Designing a minibinder for a protein arginine phosphatase

The surface this binder covers is a stretch of loops and neighbouring helices, with hydrophobic side chains set among polar and charged ones. It belongs to the low molecular weight protein arginine phosphatase of Halalkalibacter oceani. Every structure and outcome here is a computational prediction, and none comes from an assay.

Target sequence: MDEQELIALSKKKILFVCTGNTCRSPMAEALLRSRAADVEVKSAGIHALPSMPASDGTRAILEEKAIAPDHTSQAVSADLLTWADLVLTMTRSHKEAIQLLFPETSEHVHTLKEFVDDESEEVDIADPIGGSLEDYRQTAKEIERCLDKLTHKLANL

Starting binder, 74 residues: SMRAQIREYQREIAGLQGRIRDAQRQIARVQNSPDPGSAASQAELSRLYDEIGALQEEIVDADLQILRLRKALQ

This is the structural model for those sequences.
């Protein structure tokens, strides 16, 4: 391949964001990575504690799908926002918080549902924390529906 | 005043962060106990992780209130 073809095939860099980076955003990261080999994916949390594993529920769901639940939490930073071509938050409140904390590096921040033009009445991805494994399954199904739309949208860029 | 409200939210956030640190210390104690895999230990870890998650959400809410107050002061 020549240099122009390699540039056209450059991986899109996607950052998923939730609050703690242990439930929703690690789930989204792992699920997108398993679906699309041509993207580079990370996740972060607005108030994440460093080096936390994914929650037990998120790990269980990923294991059911034969995806290794290898995750270490990290906080949103200016470096991560600059690294990302696209930042996708789980909720509107996450988007607003990034705009507050990083006003000069937040032009490419959207909620996941907004970016994929999801037609559901719920604009936020539900937080399964404190819930049952079935609550985590429902969150995973919601995320997967959005990721199917996302991969289609990214293929047309 | 709006500035006094901002300071009160900042104090709330500091308190919530302290409670998170306390919960992290409790998690470490359970993880270093003789049988961290026991049903009792796992139930306590689950409770502590849920508590941290709830505290983190309270911090996000307080941060957003500070944003709204600061924009109103412009």

The binder meets the target mainly through its second helix, with some help from its first. Each mutant is made from, and compared with, the working design, meaning the best one so far.

What does phenylalanine do in place of Ala54, on the binder's second helix? Prediction: affinity is much higher. Alanine makes no lasting contact, whereas the ring rests against the target's loop residues Ile129 and Gly130, probably covering surface that a methyl group cannot reach. This mutant becomes the working design.

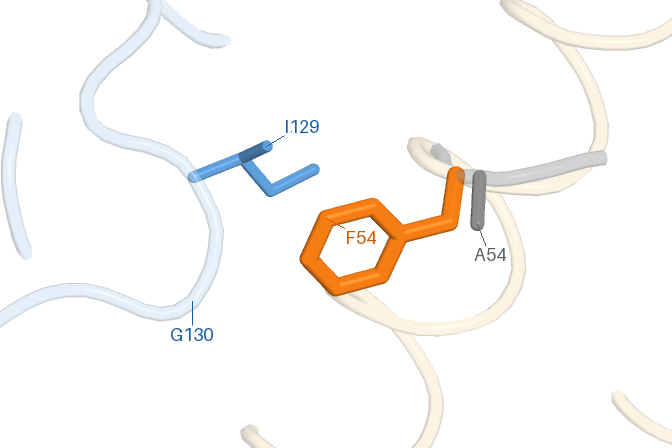
Phenylalanine in place of Ala54 near Ile129 and Gly130, with the old side chain gray, the new one orange and the target's residues blue. In every panel, a dashed line is a polar contact in that particular model; the text goes by what most predictions agree on, which may be fewer bonds.

How does leucine fare in place of Arg68, farther along that helix? Prediction: the mutation is harmful. A salt bridge to the target's Glu96 is exchanged for packing against its Leu100, and the binder's Leu64 loses touch with the target's Ser93 and Ala97. Either loss might contribute. Arginine stays.

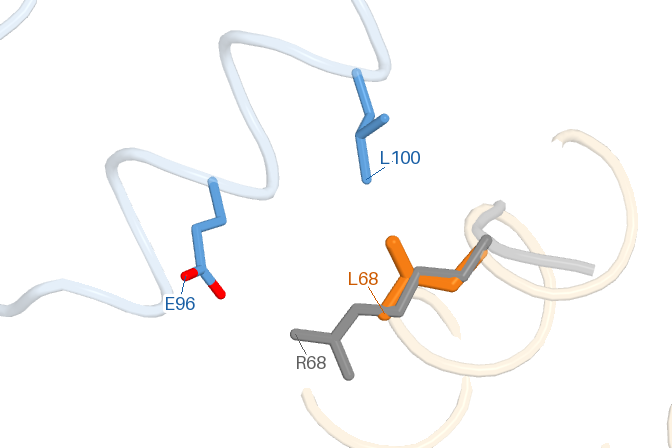
Leucine in place of Arg68, with the target's Glu96 and Leu100.

What about aspartate in place of Arg68? Prediction: affinity is about the same. Aspartate has no stable partner, and several packing contacts shift elsewhere. The salt bridge disappears here too, so its loss alone is unlikely to explain the leucine result. The working design is unchanged.

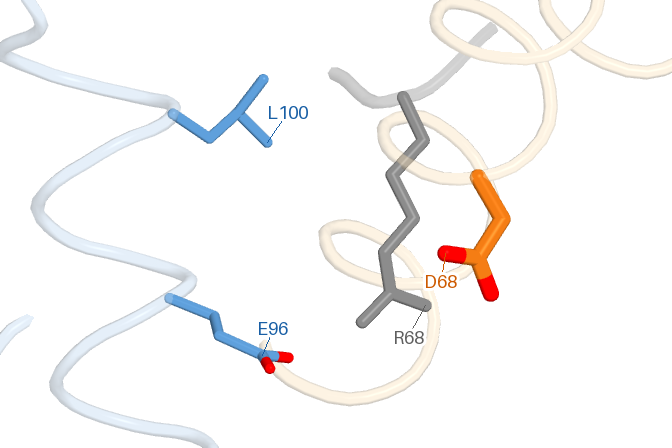
Aspartate in place of Arg68, with the target's Glu96 and Leu100.

Suppose the binder has leucine in place of Phe54? Prediction: the swap is harmless, though it brings no gain. Leucine keeps the contact with the target's Ile129 and gives up Gly130, suggesting that neither an aromatic ring nor the glycine contact is essential. Phenylalanine is retained.

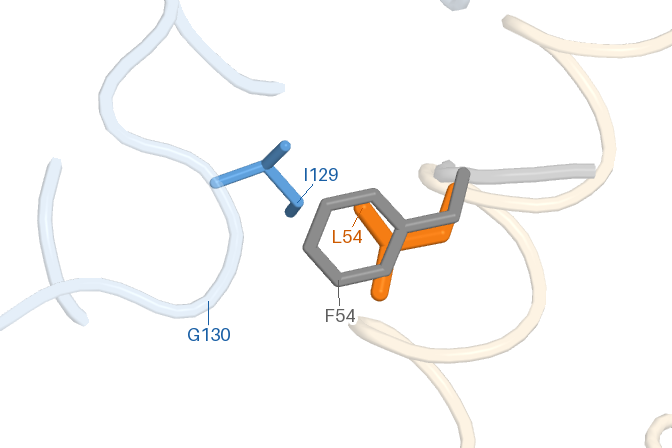
Leucine in place of Phe54, beside the target's Ile129 and Gly130.

What follows from methionine in place of Gln56, on the binder's second helix? Prediction: the mutation is expected to reduce affinity sharply. Glutamine hydrogen bonds to the backbone of the target's His47, a role methionine is poorly equipped for. That bond may help position the helix, but the mutant cannot be placed reliably, so its own contacts are unknown. It is set aside.

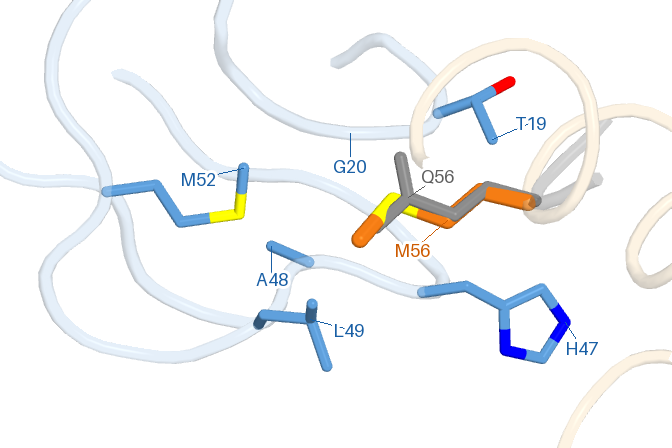
Methionine in place of Gln56, with the target's Thr19, Gly20, His47, Ala48, Leu49 and Met52.

Turning to the binder's first helix, what does proline do in place of Gln24? Prediction: affinity is essentially unchanged. Both residues lie against the target's Leu49, and only minor packing changes appear elsewhere. Proline usually strains a helix, so this tolerance deserves caution. Glutamine remains.

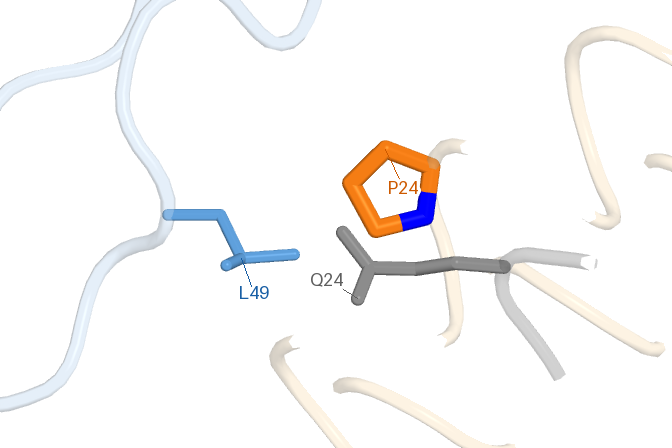
Proline in place of Gln24, next to the target's Leu49.

And serine in place of Ile20, a turn earlier on the same helix? Prediction: affinity is far lower. Isoleucine offers a branched hydrocarbon surface to the target's Leu49, which small, polar serine cannot match. Lost hydrophobic packing is a plausible cause, although the mutant yields no trustworthy binding arrangement to inspect. Isoleucine is kept.

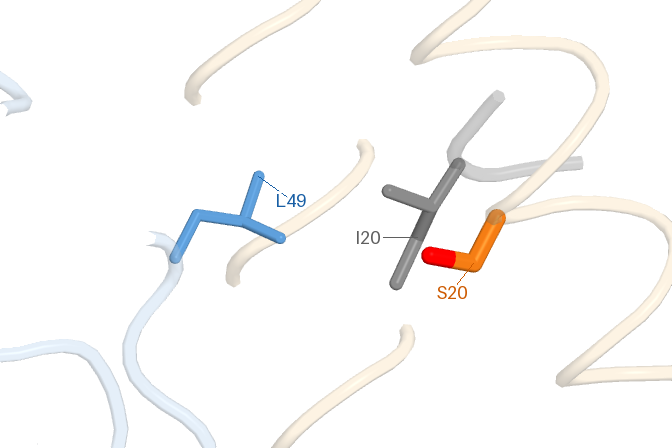
Serine in place of Ile20, next to the target's Leu49.

How does the binder respond to isoleucine in place of Arg68? Prediction: the mutation is expected to reduce affinity. The bridge to the target's Glu96 goes and isoleucine finds no regular partner, though the binder's Gln56 gains packing against the target's His47. With both hydrophobic replacements faring worse and aspartate tolerated, this position may simply prefer a polar side chain. Arginine stays again.

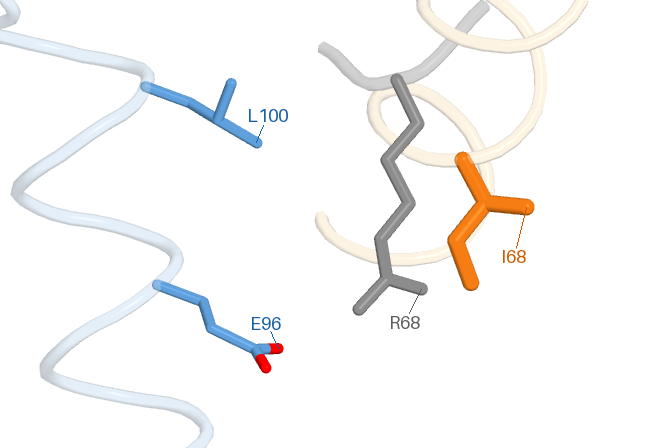
Isoleucine in place of Arg68, with the target's Glu96 and Leu100.

What comes of arginine in place of Tyr49, on the binder's second helix? Prediction: the mutation is expected to enhance affinity. Tyrosine lies against the target's Met52, and the long, flexible arginine reaches Pro53 as well. No salt bridge appears, and one comparison cannot tell whether adding arginine or removing tyrosine matters more. The working design now carries Arg49 alongside Phe54.

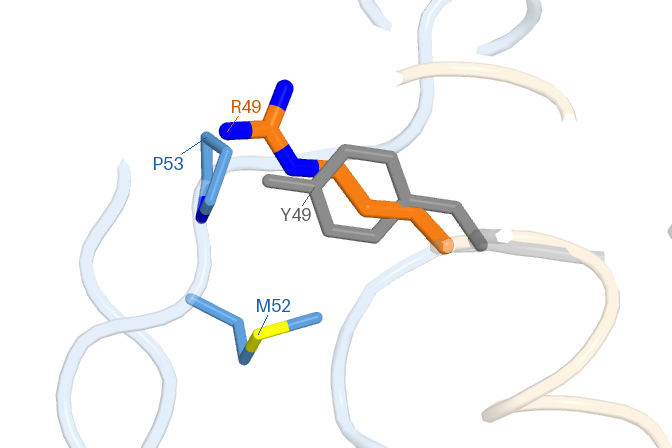
Arginine in place of Tyr49, with the target's Met52 and Pro53.

What happens with valine in place of the binder's Gln42? Prediction: the effect on affinity is neutral. Glutamine only grazes the target's Asp56 and valine makes no persistent contact, so there seems little to win or lose at this fringe of the interface. The mutation is not adopted.

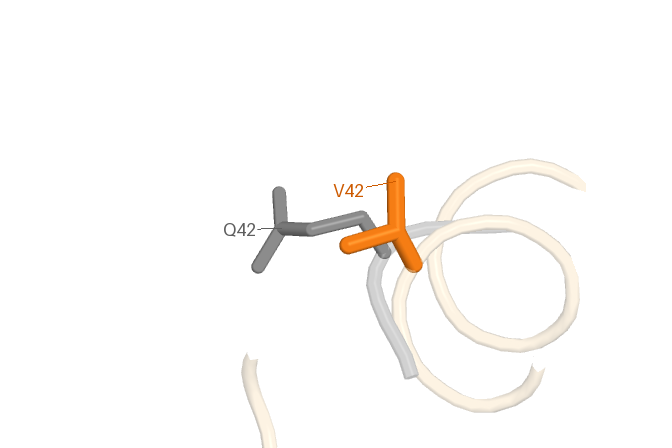
Valine in place of Gln42, with no target residue near enough to be drawn.

How does histidine compare in place of the binder's Phe54? Prediction: affinity is lower. Histidine touches the target's Ile129 but not Gly130. Leucine does the same without a predicted penalty, so the contacts do not explain the difference. A polar ring may sit less comfortably against isoleucine. Phenylalanine stays.

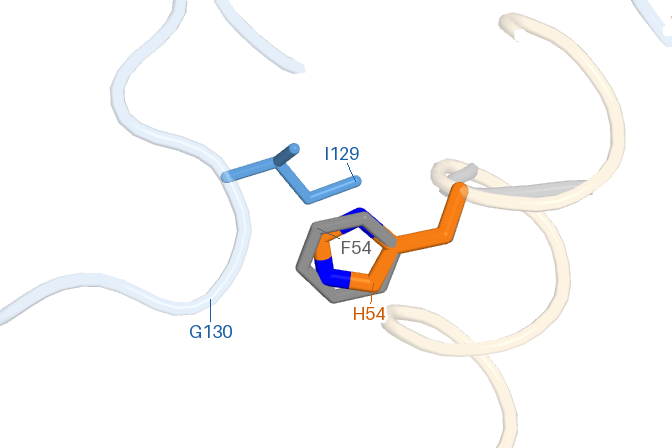
Histidine in place of Phe54, beside the target's Ile129 and Gly130.

What if leucine stands in place of Glu57, on the binder's second helix? Prediction: the change is very harmful. Glutamate hydrogen bonds to the target's Thr19 and forms a salt bridge with its Arg24, despite lying near the like-charged Asp127. Leucine keeps only the packing against Thr19. The polar bonds appear to be worth much more than any relief from repulsion, and glutamate is retained.

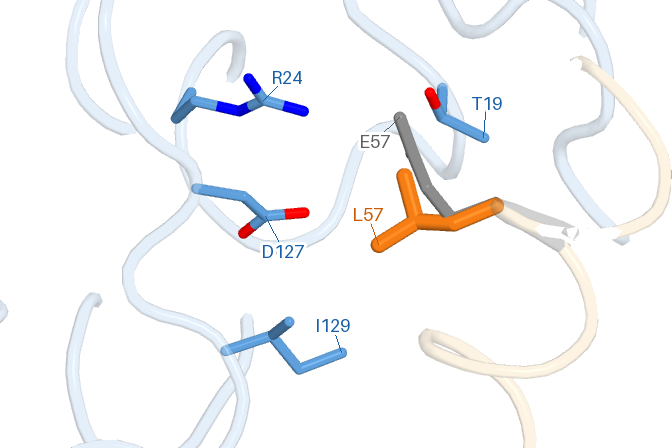
Leucine in place of Glu57, among the target's Thr19, Arg24, Asp127 and Ile129.

What is the effect of threonine in place of the binder's Ile59? Prediction: affinity holds roughly steady. Both side chains branch close to the backbone and both lean on the target's His47, so the smaller, more polar one seems sufficient. The working design keeps isoleucine.

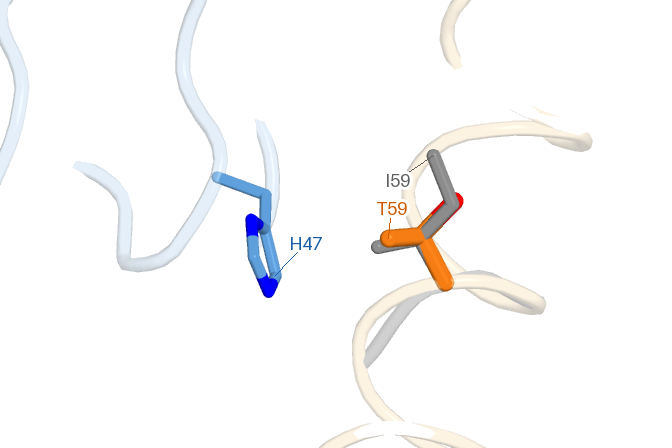
Threonine in place of Ile59, against the target's His47.

What about arginine in place of Lys71, near the binder's C-terminus? Prediction: the exchange is harmless. Either long, positive side chain just brushes the target's Leu100, which offers no charge to pair with. With no advantage predicted, lysine remains.

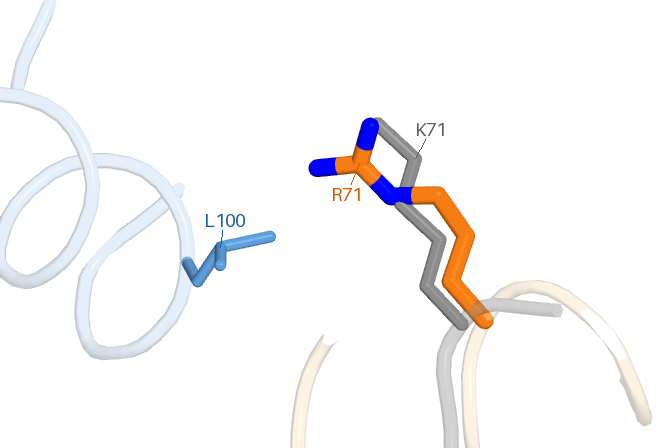
Arginine in place of Lys71, near the target's Leu100.

How does phenylalanine fare in place of Val60, on the binder's second helix? Prediction: the mutation is expected to enhance affinity greatly. Valine touches the target's loop residues Thr19, Ile46 and His47. The ring keeps these and extends to Ser93, His94 and Ala97 on a target helix, while the binder's Leu67 also comes to meet Ala97. Phenylalanine probably fills space between loops and helix that valine leaves open. Phe60 joins the working design.

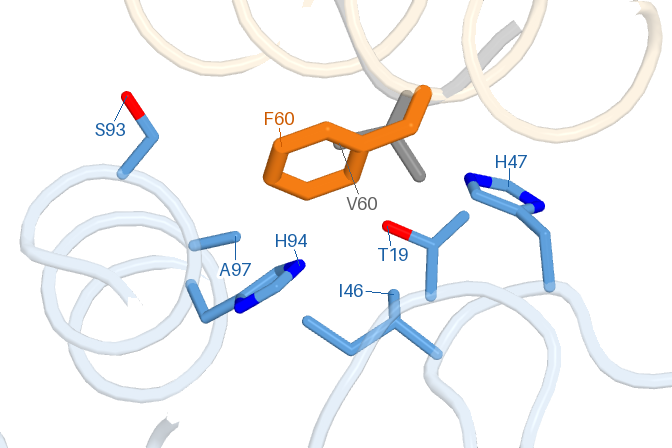
Phenylalanine in place of Val60, with the target's Thr19, Ile46, His47, Ser93, His94 and Ala97.

With Phe60 present, what does lysine do in place of the binder's Phe54? Prediction: affinity is little changed. Lysine only skims the target's Ile129 and Gly130, so close packing here seems dispensable in this design. Its hydrocarbon stem may give some cover, or Phe60 may make the position less important. Phenylalanine is kept.

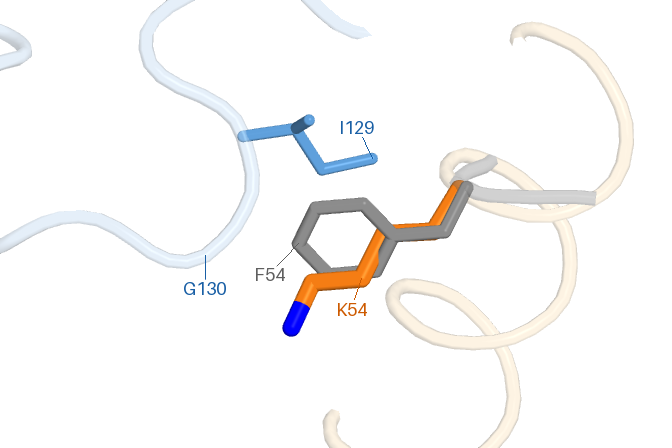
Lysine in place of Phe54, beside the target's Ile129 and Gly130.

What happens with glycine in place of the binder's Arg49? Prediction: affinity is much the same, although the contacts with the target's Met52 and Pro53 vanish. The earlier gain may therefore owe more to removing tyrosine than to reaching Pro53, but Phe60 has arrived since, so the comparison is indirect. Arginine stays.

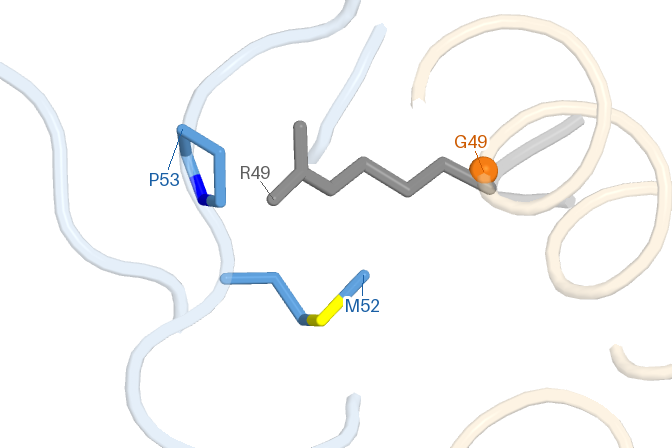
Glycine in place of Arg49, with the target's Met52 and Pro53.

The best design overall carries arginine in place of Tyr49 and phenylalanine in place of both Ala54 and Val60. Its predicted affinity is far higher than that of the starting binder, and its interface is modelled with confidence.

Final binder: SMRAQIREYQREIAGLQGRIRDAQRQIARVQNSPDPGSAASQAELSRLRDEIGFLQEEIFDADLQILRLRKALQ

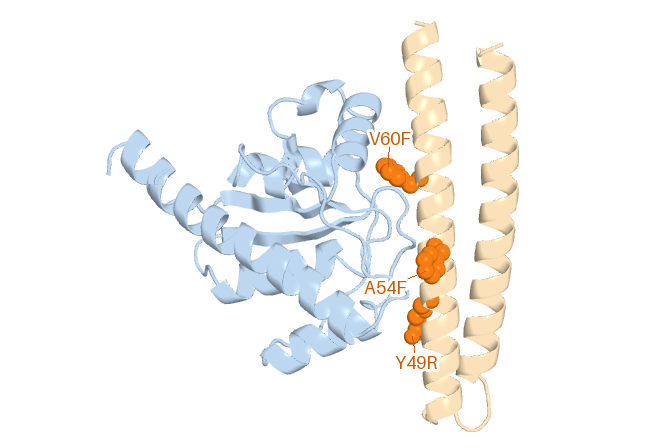
The whole final complex, with the target pale blue, the binder pale orange and the side chains that differ from the start as orange spheres.

The predictions favor a binder that combines hydrophobic packing with well-placed polar bonds. They favor a large ring at binder position 60, spanning the target's Thr19 and His47 loops and its His94 helix, and a hydrophobic residue like Ile20 against the target's Leu49. They also favor keeping the binder's Gln56 for the target's His47 backbone, and its Glu57 for the target's Thr19 and Arg24. At binder position 54, facing the target's Ile129, phenylalanine does well, with leucine or, alongside Phe60, lysine about as good.

Binder positions 24, 42, 59 and 71 tolerate the replacements tried, position 49 accepts arginine or glycine, and position 68 appears to prefer a polar residue. The choices the predictions count against are serine at 20, hydrophobic replacements at 56, 57 and 68, alanine or histidine at 54, and a return to tyrosine at 49 or valine at 60.